# Fitting a Nanobody to an Acidic Helical Face of a STAS Domain

How does a binder grip a surface that is both charged and greasy? The site here is built from helices crowded with glutamates, with isoleucines, a valine and small polar residues between them. Acidic side chains hold water and repel other acids, while the greasy patches reward close, dry packing. A binder has to satisfy both, side by side.

The target is a bacterial STAS domain-containing protein, and the binder is a nanobody that meets it through two loops, CDR1 and CDR3. Every structure and every verdict on binding below is computed from a modelled interface; nothing has been measured. The starting nanobody has no reliable modelled pose, so its contacts can't be described. Residues are numbered sequentially along each chain.

Target sequence: MSTESIPVTVNGKVAIVTAPSYVNEKSAEAISEECSGLITDGVSLILIDMKECRMVNSVGVAIIIEIIEVLDEQGGSLGFCSLSETIAKTFQIMGLKELAGMYSDQEEALAALAAA

Starting nanobody: QVQLVESGGGLVQAGGSLRLSCAVSGRTSSTHAMGWFRQAPGKEREFVATIRWDDGSTLYADSVKGRFTISRDTAKNMVFLQMNSLKIEDTALYYCAVDVFRTSSLSTSPRRYAYWGQGTQVTVSS

In silico complex, binder last:
């Protein structure tokens, strides 16, 4: 069982989840566990901060997509911020730009998520 | 809007049987698992059984193993609980729930379940 620590902070109505350096099956499952708890507690706006993330793989991204879909189903929203150029390109290739907002930093993301 | 509707509860004598059903509507995303939980008066909600949606694998609370059987109909988005050899201790409000995150093994934690029904009462008398 993974025991990865996934930092979570709250800013207004948005829960901010900080992704680890490598988003793979194990770490994406840890992110999913945190998001599941947040969603069950009534959070509808989640921001995944990618400032520390250097690598992703396809299985990890697929798990994140499922989180996006659950929030969309509940009328909420998930966004990303602080993506490296490499990660942003990977997310574009995998179609995430059509599924979630991508922002340069937390300030921009929080403004956009709160307005939605 | 997502709705879970339980049915099949009622009054039954000890040693008897009941079959609970739960129908899910309003969902657009995939389902990882569906489960049953129960809550007796003055007690916390406890896990009963869960079934993985893709392969049908199951997990049961020790207190119901051998007496209860969970099953699913994926085409109809339904989950069932066959309850045999009922005991007075099985008296509770039974809830169905949906686990929407396809990330790990089956979970017994209520916090993993994003959607809940209103519950159906099962009362077992002597």
């Amino acid at each position: 069982m993974s025991t990865e620590s996934i930092p979570v902070t709250v800013n207004g109505k948005v829960a901010i989840v900080t992704a680890p350096s490598y988003v793979n099956e194990k770490s994406a499952e840890a992110i999913s566990e945190e998001c599941s708890g947040l969603i069950t507690d009534g959070v509808s706006l989640i921001l995944i901060d990618m400032k520390e993330c250097r690598m992703v793989n396809s299985v990890g991204v697929a798990i994140i997509i499922e989180i996006i879909e659950v929030l969309d189903e509940q009328g909420g929203s998930l966004g990303f911020c602080s993506l490296s150029e490499t990660i942003a390109k990977t997310f574009q290739i995998m179609g995430l730009k059509e599924l979630a907002g991508m922002y340069s930093d937390q300030e921009e993301a929080l403004a956009a998520l709160a307005a939605a | 809007q997502v709705q879970l509707v339980e049915s099949g509860g009622g009054l039954v004598q000890a040693g008897g049987s009941l079959r609970l059903s739960c129908a899910v509507s309003g969902r657009t995303s995939s389902t990882h698992a569906m489960g049953w939980f129960r809550q007796a008066p003055g007690k916390e909600r406890e896990f009963v059984a869960t079934i993985r949606w893709d392969d049908g694998s199951t997990l049961y609370a020790d207190s119901v193993k051998g007496r209860f059987t969970i099953s699913r109909d994926t085409a109809k988005n339904m989950v069932f609980l066959q309850m045999n050899s009922l005991k007075i201790e099985d008296t509770a409000l039974y809830y169905c729930a949906v686990d929407v995150f396809r990330t790990s093994s089956l979970s017994t934690s209520p916090r993993r379940y994003a959607y809940w029904g209103q519950g159906t009462q099962v009362t077992v008398s002597s």

## p.Ser30Arg/p.Ala114Leu

What happens when CDR1 gains a positive charge at Ser30 and CDR3 gains a larger greasy side chain at Ala114? The old contacts of both residues are unknown.

This variant is predicted to bind better than the start and becomes the working design. Arg30 forms salt bridges with target Glu69 and Glu73 and packs against Val70, while Leu114 packs against Thr40 and Gln74. Opposite charges probably help, but the two edits can't be credited separately.

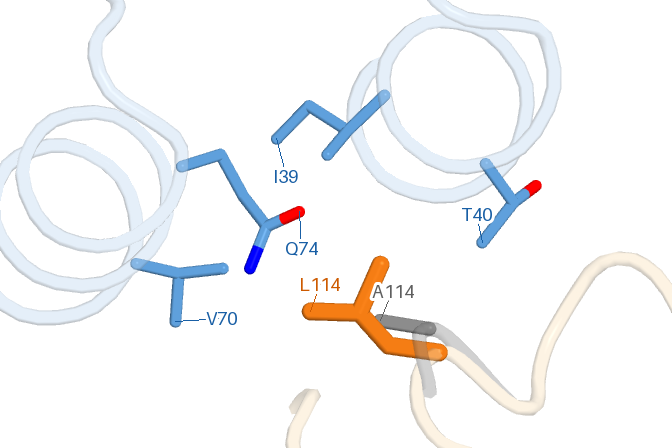
Close-up of p.Ala114Leu, with the old side chain gray, the new one orange, and target residues Ile39, Thr40, Val70 and Gln74 blue. The close-ups each come from a single predicted structure, whose polar contacts are dashed; the text follows the consensus of the predictions, so the two can differ.

## p.Arg112Phe/p.Tyr113Gln

Could an aromatic ring replace a charge in CDR3? Arg112 packs against target Glu33, and Tyr113 makes only slight contact with Thr40. The edits turn them into Phe and Gln.

The pair is predicted to be strongly deleterious, and the working design stands. No reliable pose remains, so the new contacts are unknown. Phe can't pair with an acid as Arg can, which may contribute, though the effect of Gln113 isn't separated.

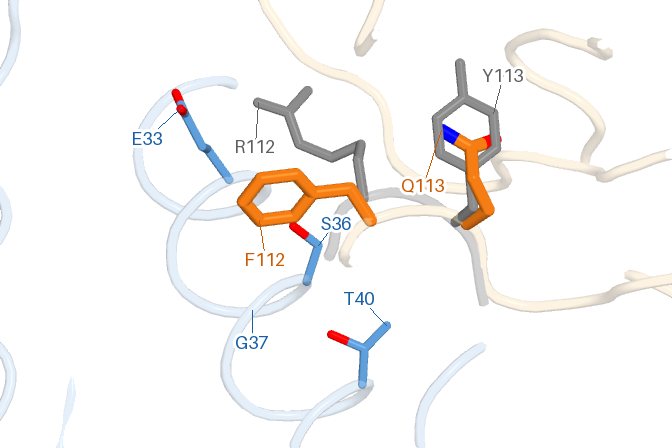
Close-up of p.Arg112Phe/p.Tyr113Gln, with target residues Glu33, Ser36, Gly37 and Thr40.

## p.Asp99Ala/p.Phe101Leu

Does CDR3 do better without an acid and with a slimmer greasy residue? Asp99 has no steady contact with the target; Phe101 packs against Ser36, Ile39 and Val70.

Together the edits are expected to enhance affinity, and they are carried forward. Leu101 now packs against Ser36, Ile67 and Val70. Nearby, the binder's Arg102 gains salt bridges with Glu25 and Glu29 and a backbone hydrogen bond to Ser32. Removing a negative charge from a loop facing acids may help, but either edit could be responsible.

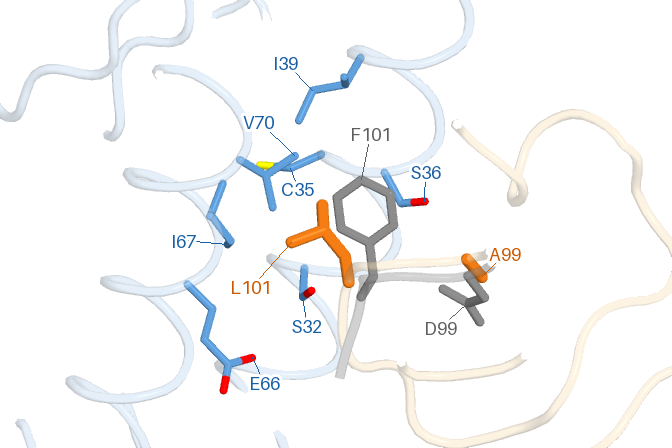
Close-up of p.Phe101Leu and p.Asp99Ala, with target residues Ser32, Cys35, Ser36, Ile39, Glu66, Ile67 and Val70.

## p.Arg112Asn

Is the charge at 112 needed? Arg112 packs against Glu33 and forms a salt bridge with it; Asn is shorter and neutral.

The variant is predicted to bind better, so Asn112 joins the working design. It touches Glu33, Ser36 and Gly37 only lightly. Elsewhere, binder Ser29 gains a hydrogen bond to Glu73, and Arg111 no longer packs against Asp41. These contacts don't explain the gain, since a salt bridge has been given up.

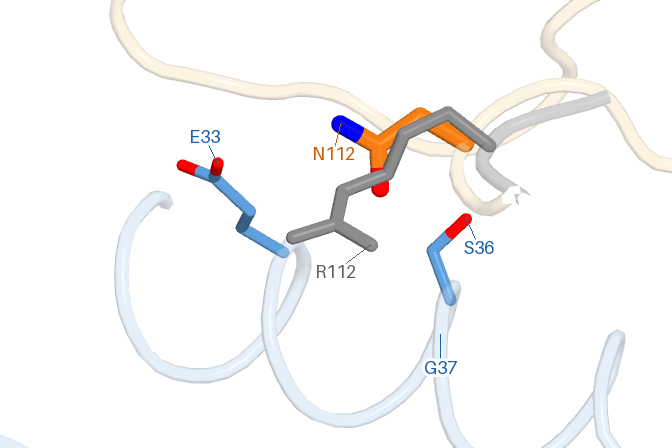
Close-up of p.Arg112Asn, with target residues Glu33, Ser36 and Gly37.

## p.Arg111His

Can histidine stand in for the neighboring arginine? The Arg111 side chain hydrogen-bonds to the backbone of Gly37, packs on that glycine, and forms a salt bridge with Asp41. Its own backbone hydrogen-bonds to Thr40.

The edit is expected to reduce affinity and is dropped. His111 keeps the packing and the backbone bond, but has only a hydrogen bond to Asp41 and none to Gly37. Histidine is mostly uncharged at neutral pH, so a weaker attraction to the aspartate is a likely reason.

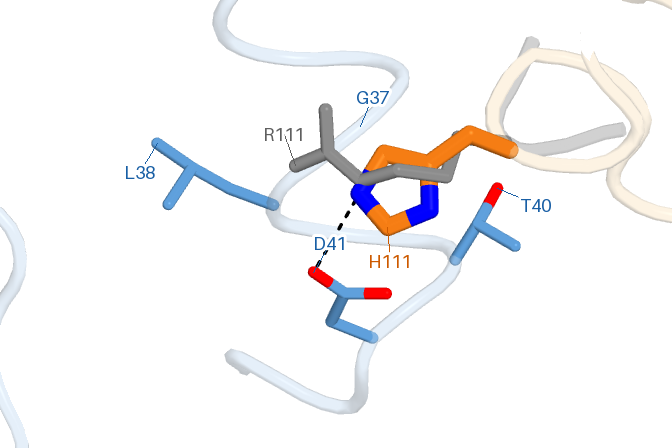
Close-up of p.Arg111His, with target residues Gly37, Leu38, Thr40 and Asp41.

## p.Leu101Phe/p.Asn112Ser

What if Phe returns at 101 while 112 shrinks to Ser? Leu101 packs against Ser36, Ile67 and Val70, and Asn112 lightly touches Glu33, Ser36 and Gly37.

This variant is predicted to bind far worse, leaving the working design unchanged. Phe101 keeps its neighbors and adds Ser32; Ser112 still grazes Glu33 and Ser36. Arg111 gains a salt bridge with Glu34, but Arg102 loses its salt bridges with Glu25 and Glu29 and its bond to Ser32. That lost charge pairing may matter, though which edit causes it is unclear.

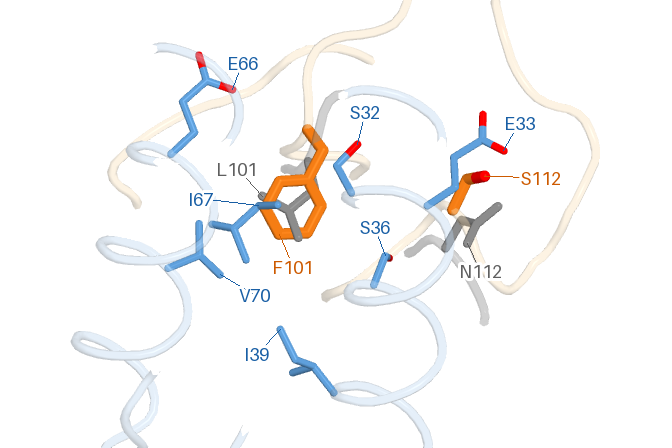
Close-up of p.Leu101Phe/p.Asn112Ser, with target residues Ser32, Glu33, Ser36, Ile39, Glu66, Ile67 and Val70.

## p.His32Tyr

Can a residue that doesn't steadily touch the target still matter? His32 in CDR1 is such a residue, and the edit makes it Tyr.

It is predicted to be beneficial and is carried forward. Tyr32 makes no steady contact either, but CDR3 changes: Arg102 trades its salt bridge with Glu25 for one with Glu66, the Ser104 backbone hydrogen-bonds to Glu33, and the Asn112 side chain hydrogen-bonds to the Glu33 backbone. The effect appears indirect, and the contacts don't show how it arises.

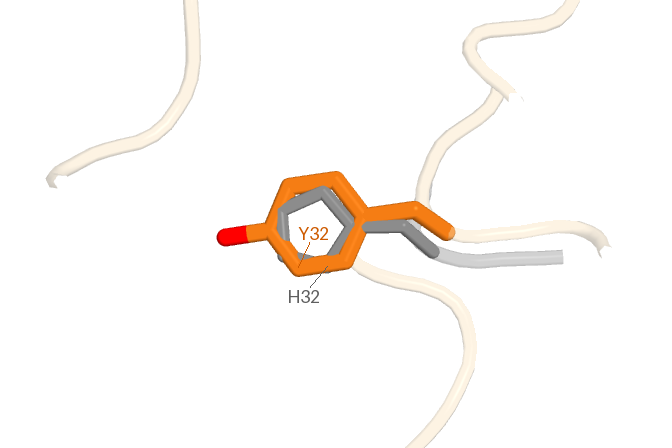
Close-up of p.His32Tyr; no target residue is close enough to be drawn.

## p.Thr31Ile

Next door, Thr31 also lacks steady target contact. Does a greasier Ile change anything?

The edit is predicted to be neutral, and the working design stays as it was. Ile31 remains without steady contact, while Arg30 gains a salt bridge with Glu73 and stops packing against Glu66. A position away from the target would plausibly have little influence.

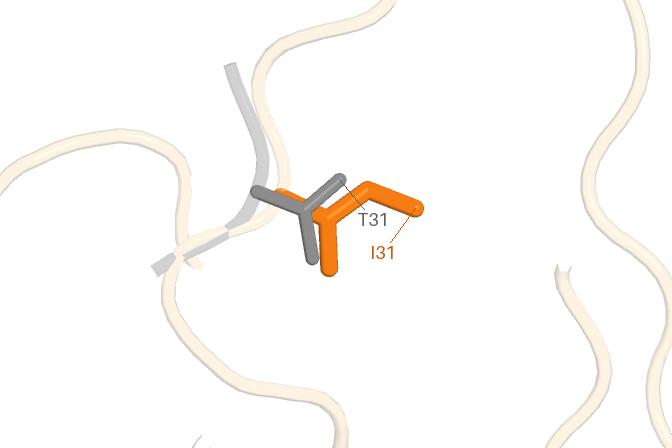
Close-up of p.Thr31Ile; no target residue is close enough to be drawn.

## p.Arg102Leu

How much does the charge at 102 contribute? Arg102 packs against Glu29 and Ile63, forms a salt bridge with Glu66, and hydrogen-bonds to Ser32 through its backbone. Leu keeps some bulk but no charge.

The variant is predicted to bind far worse and is set aside. Leu102 retains the packing and the backbone bond, but not the salt bridge. Asn112 also loses its bond to the Glu33 backbone, and Arg30 its packing on Glu66. The missing positive charge is the likeliest cause.

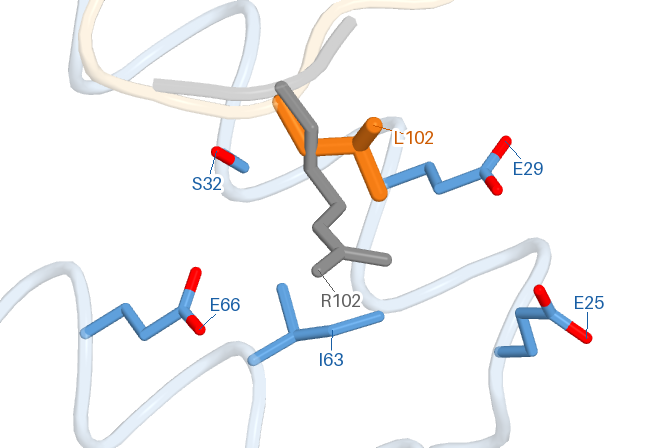
Close-up of p.Arg102Leu, with target residues Glu25, Glu29, Ser32, Ile63 and Glu66.

## p.Ser104Arg/p.Leu114Tyr

If positive charge suits an acidic surface, is more of it better? Ser104 hydrogen-bonds to Glu33 through its backbone, and Leu114 packs against Ile39 and Gln74. Here they become Arg and Tyr.

The pair is expected to reduce affinity, so neither edit is kept. Yet Arg104 forms a salt bridge with Glu33, hydrogen-bonds to the Glu4 backbone, packs against Glu29 and Ala30, and keeps the old backbone bond. Tyr114 packs where Leu did. Binder Tyr115 loses its hydrogen bond to Gln74, but the contacts as a whole don't explain the decline.

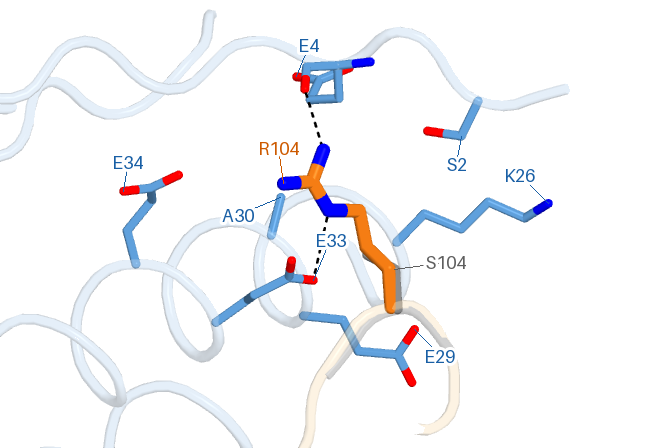
Close-up of p.Ser104Arg, with target residues Ser2, Glu4, Lys26, Glu29, Ala30, Glu33 and Glu34.

## p.Arg102Tyr/p.Leu114Arg

Could an aromatic residue serve at 102 if a positive charge appears at 114 instead? Arg102 still has its salt bridge with Glu66, its packing on Glu29 and Ile63, and its backbone bond to Ser32; Leu114 packs against Ile39 and Gln74.

The combination is predicted to be severely deleterious, and the working design remains. With no reliable pose, there are no new contacts to compare. Losing the charge at 102 is a plausible reason, but Arg114 may share the blame.

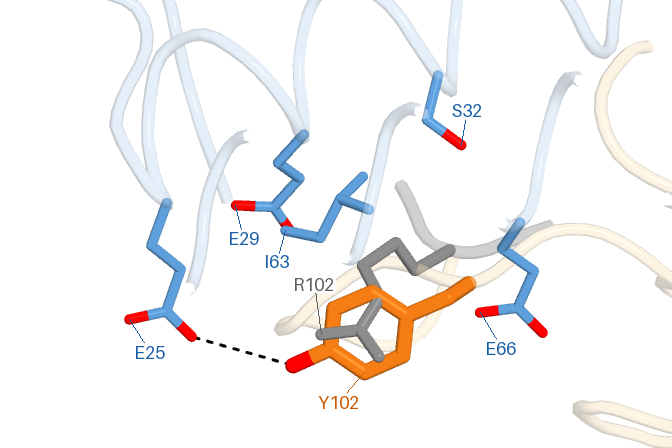
Close-up of p.Arg102Tyr, with target residues Glu25, Glu29, Ser32, Ile63 and Glu66.

## p.Arg102Lys

Is any positive charge enough at 102? Lys keeps the charge of Arg102, which pairs with Glu66, packs on Glu29 and Ile63, and bonds to Ser32 through its backbone.

The edit is predicted to bind worse, and Arg102 stays. Lys102 forms salt bridges with Glu25 and Glu29 and keeps the Ser32 bond, but loses Glu66 and Ile63. The bonds from Ser104 to Glu33 and from Asn112 to Ser36 also disappear. Lysine's different size and shape may suit this spot less well, even with the charge retained.

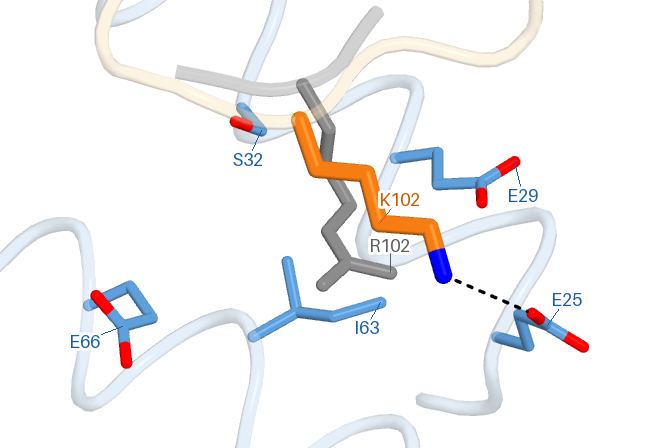
Close-up of p.Arg102Lys, with target residues Glu25, Glu29, Ser32, Ile63 and Glu66.

## p.Thr31Ile/p.Ser105Gly

What if Ile31 comes back with a second edit, Ser105 to Gly in CDR3? Neither original residue has steady contact with the target.

This variant is expected to enhance affinity, and both edits enter the working design. The new residues make no steady contact either, and Arg30 stops packing against Glu66. Because Ile31 alone is predicted neutral on this same background, Gly105 probably matters, alone or in combination. The contacts don't say why.

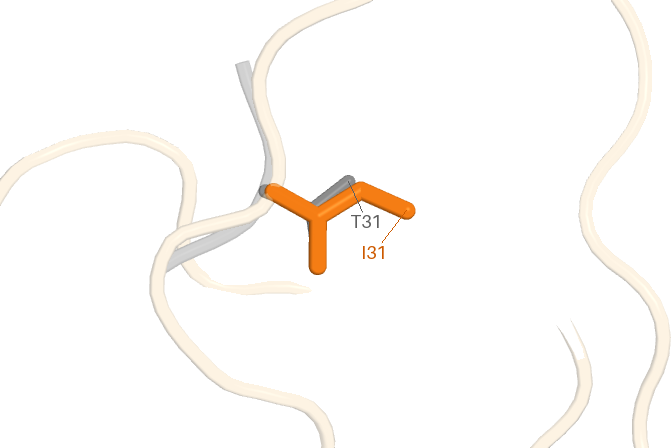
Close-up of p.Thr31Ile; no target residue is close enough to be drawn.

## p.Arg111Gln

Can a neutral, polar side chain do the work of Arg111? Arg111 has its salt bridge with Asp41, side-chain bond to the Gly37 backbone, packing on Gly37, and backbone bond to Thr40.

The variant is predicted to bind far worse, and Arg111 is retained. No reliable pose survives to show what Gln111 touches. Gln can hydrogen-bond but carries no charge to pair with Asp41, a likely reason for the loss.

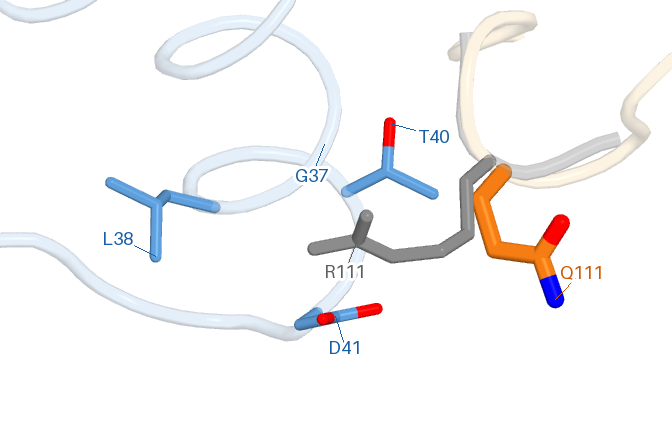
Close-up of p.Arg111Gln, the variant laid onto the earlier design's pose, with target residues Gly37, Leu38, Thr40 and Asp41.

## p.Tyr113Phe/p.Leu114Glu

What does an acid do at 114, beside a Tyr113 that has lost its hydroxyl? Tyr113 only grazes Thr40, and Leu114 packs against Gln74.

Together the edits are predicted to be highly deleterious, and the working design is unchanged. Phe113 lightly touches Ser36 and Thr40. Glu114 hydrogen-bonds to Ser36, packs on Val70, and bonds to Gln74 through its backbone; Arg102 pairs with Glu25 and Glu29. Despite these contacts, adding negative charge near so many acids is probably unfavorable, though Phe113 can't be ruled out.

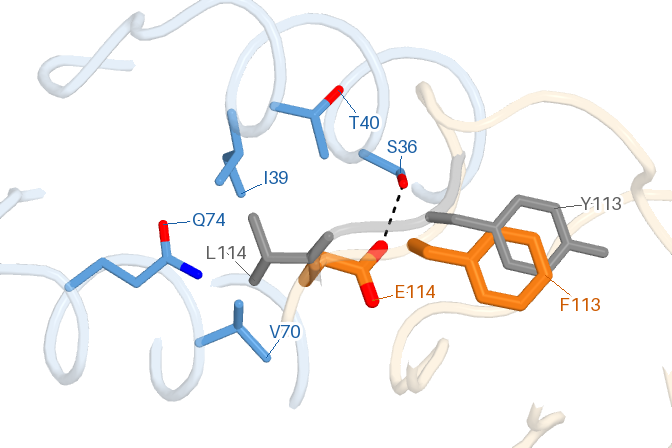
Close-up of p.Leu114Glu/p.Tyr113Phe, with target residues Ser36, Ile39, Thr40, Val70 and Gln74.

## The final design

The best design overall is the one completed by p.Thr31Ile/p.Ser105Gly. It is predicted to bind far better than the start, with a confident modelled interface.

Final nanobody: QVQLVESGGGLVQAGGSLRLSCAVSGRTSRIYAMGWFRQAPGKEREFVATIRWDDGSTLYADSVKGRFTISRDTAKNMVFLQMNSLKIEDTALYYCAVAVLRTSGLSTSPRNYLYWGQGTQVTVSS

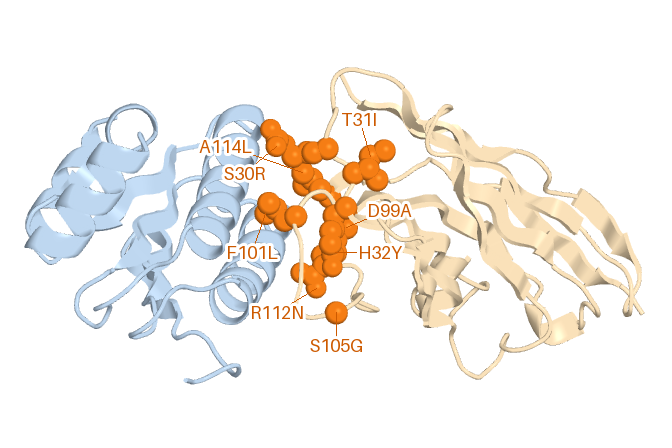
The whole final complex, target pale blue and binder pale orange, with side chains that differ from the start shown as orange spheres.

## What this target wants from a binder

The predictions favor a few well-placed positive charges around a small greasy core. Arg102, facing Glu66, and Arg111, facing Asp41, have the clearest support: Lys102 and His111 are predicted worse, and Leu102 and Gln111 far worse. Arg30, near Glu69 and Glu73, fits the pattern, but it arrived together with Leu114.

Between the charges, Leu101 packs against Ile67 and Val70. Leu is favored over Phe there, though both comparisons include another edit. Leu114 also looks suitable; Tyr, Arg and Glu all fare worse, but never as lone edits. At 112, Asn is favored over Arg in a direct test, while Phe and Ser were tried only in company.

Positions without steady contact deserve attention too: Tyr32 is favored on its own, and Gly105 alongside Ile31. The predictions advise against neutral replacements for Arg102 or Arg111 and, more tentatively, against new acids facing the glutamates. Extra contacts are no guarantee either, as the Arg104 and Tyr114 pair shows.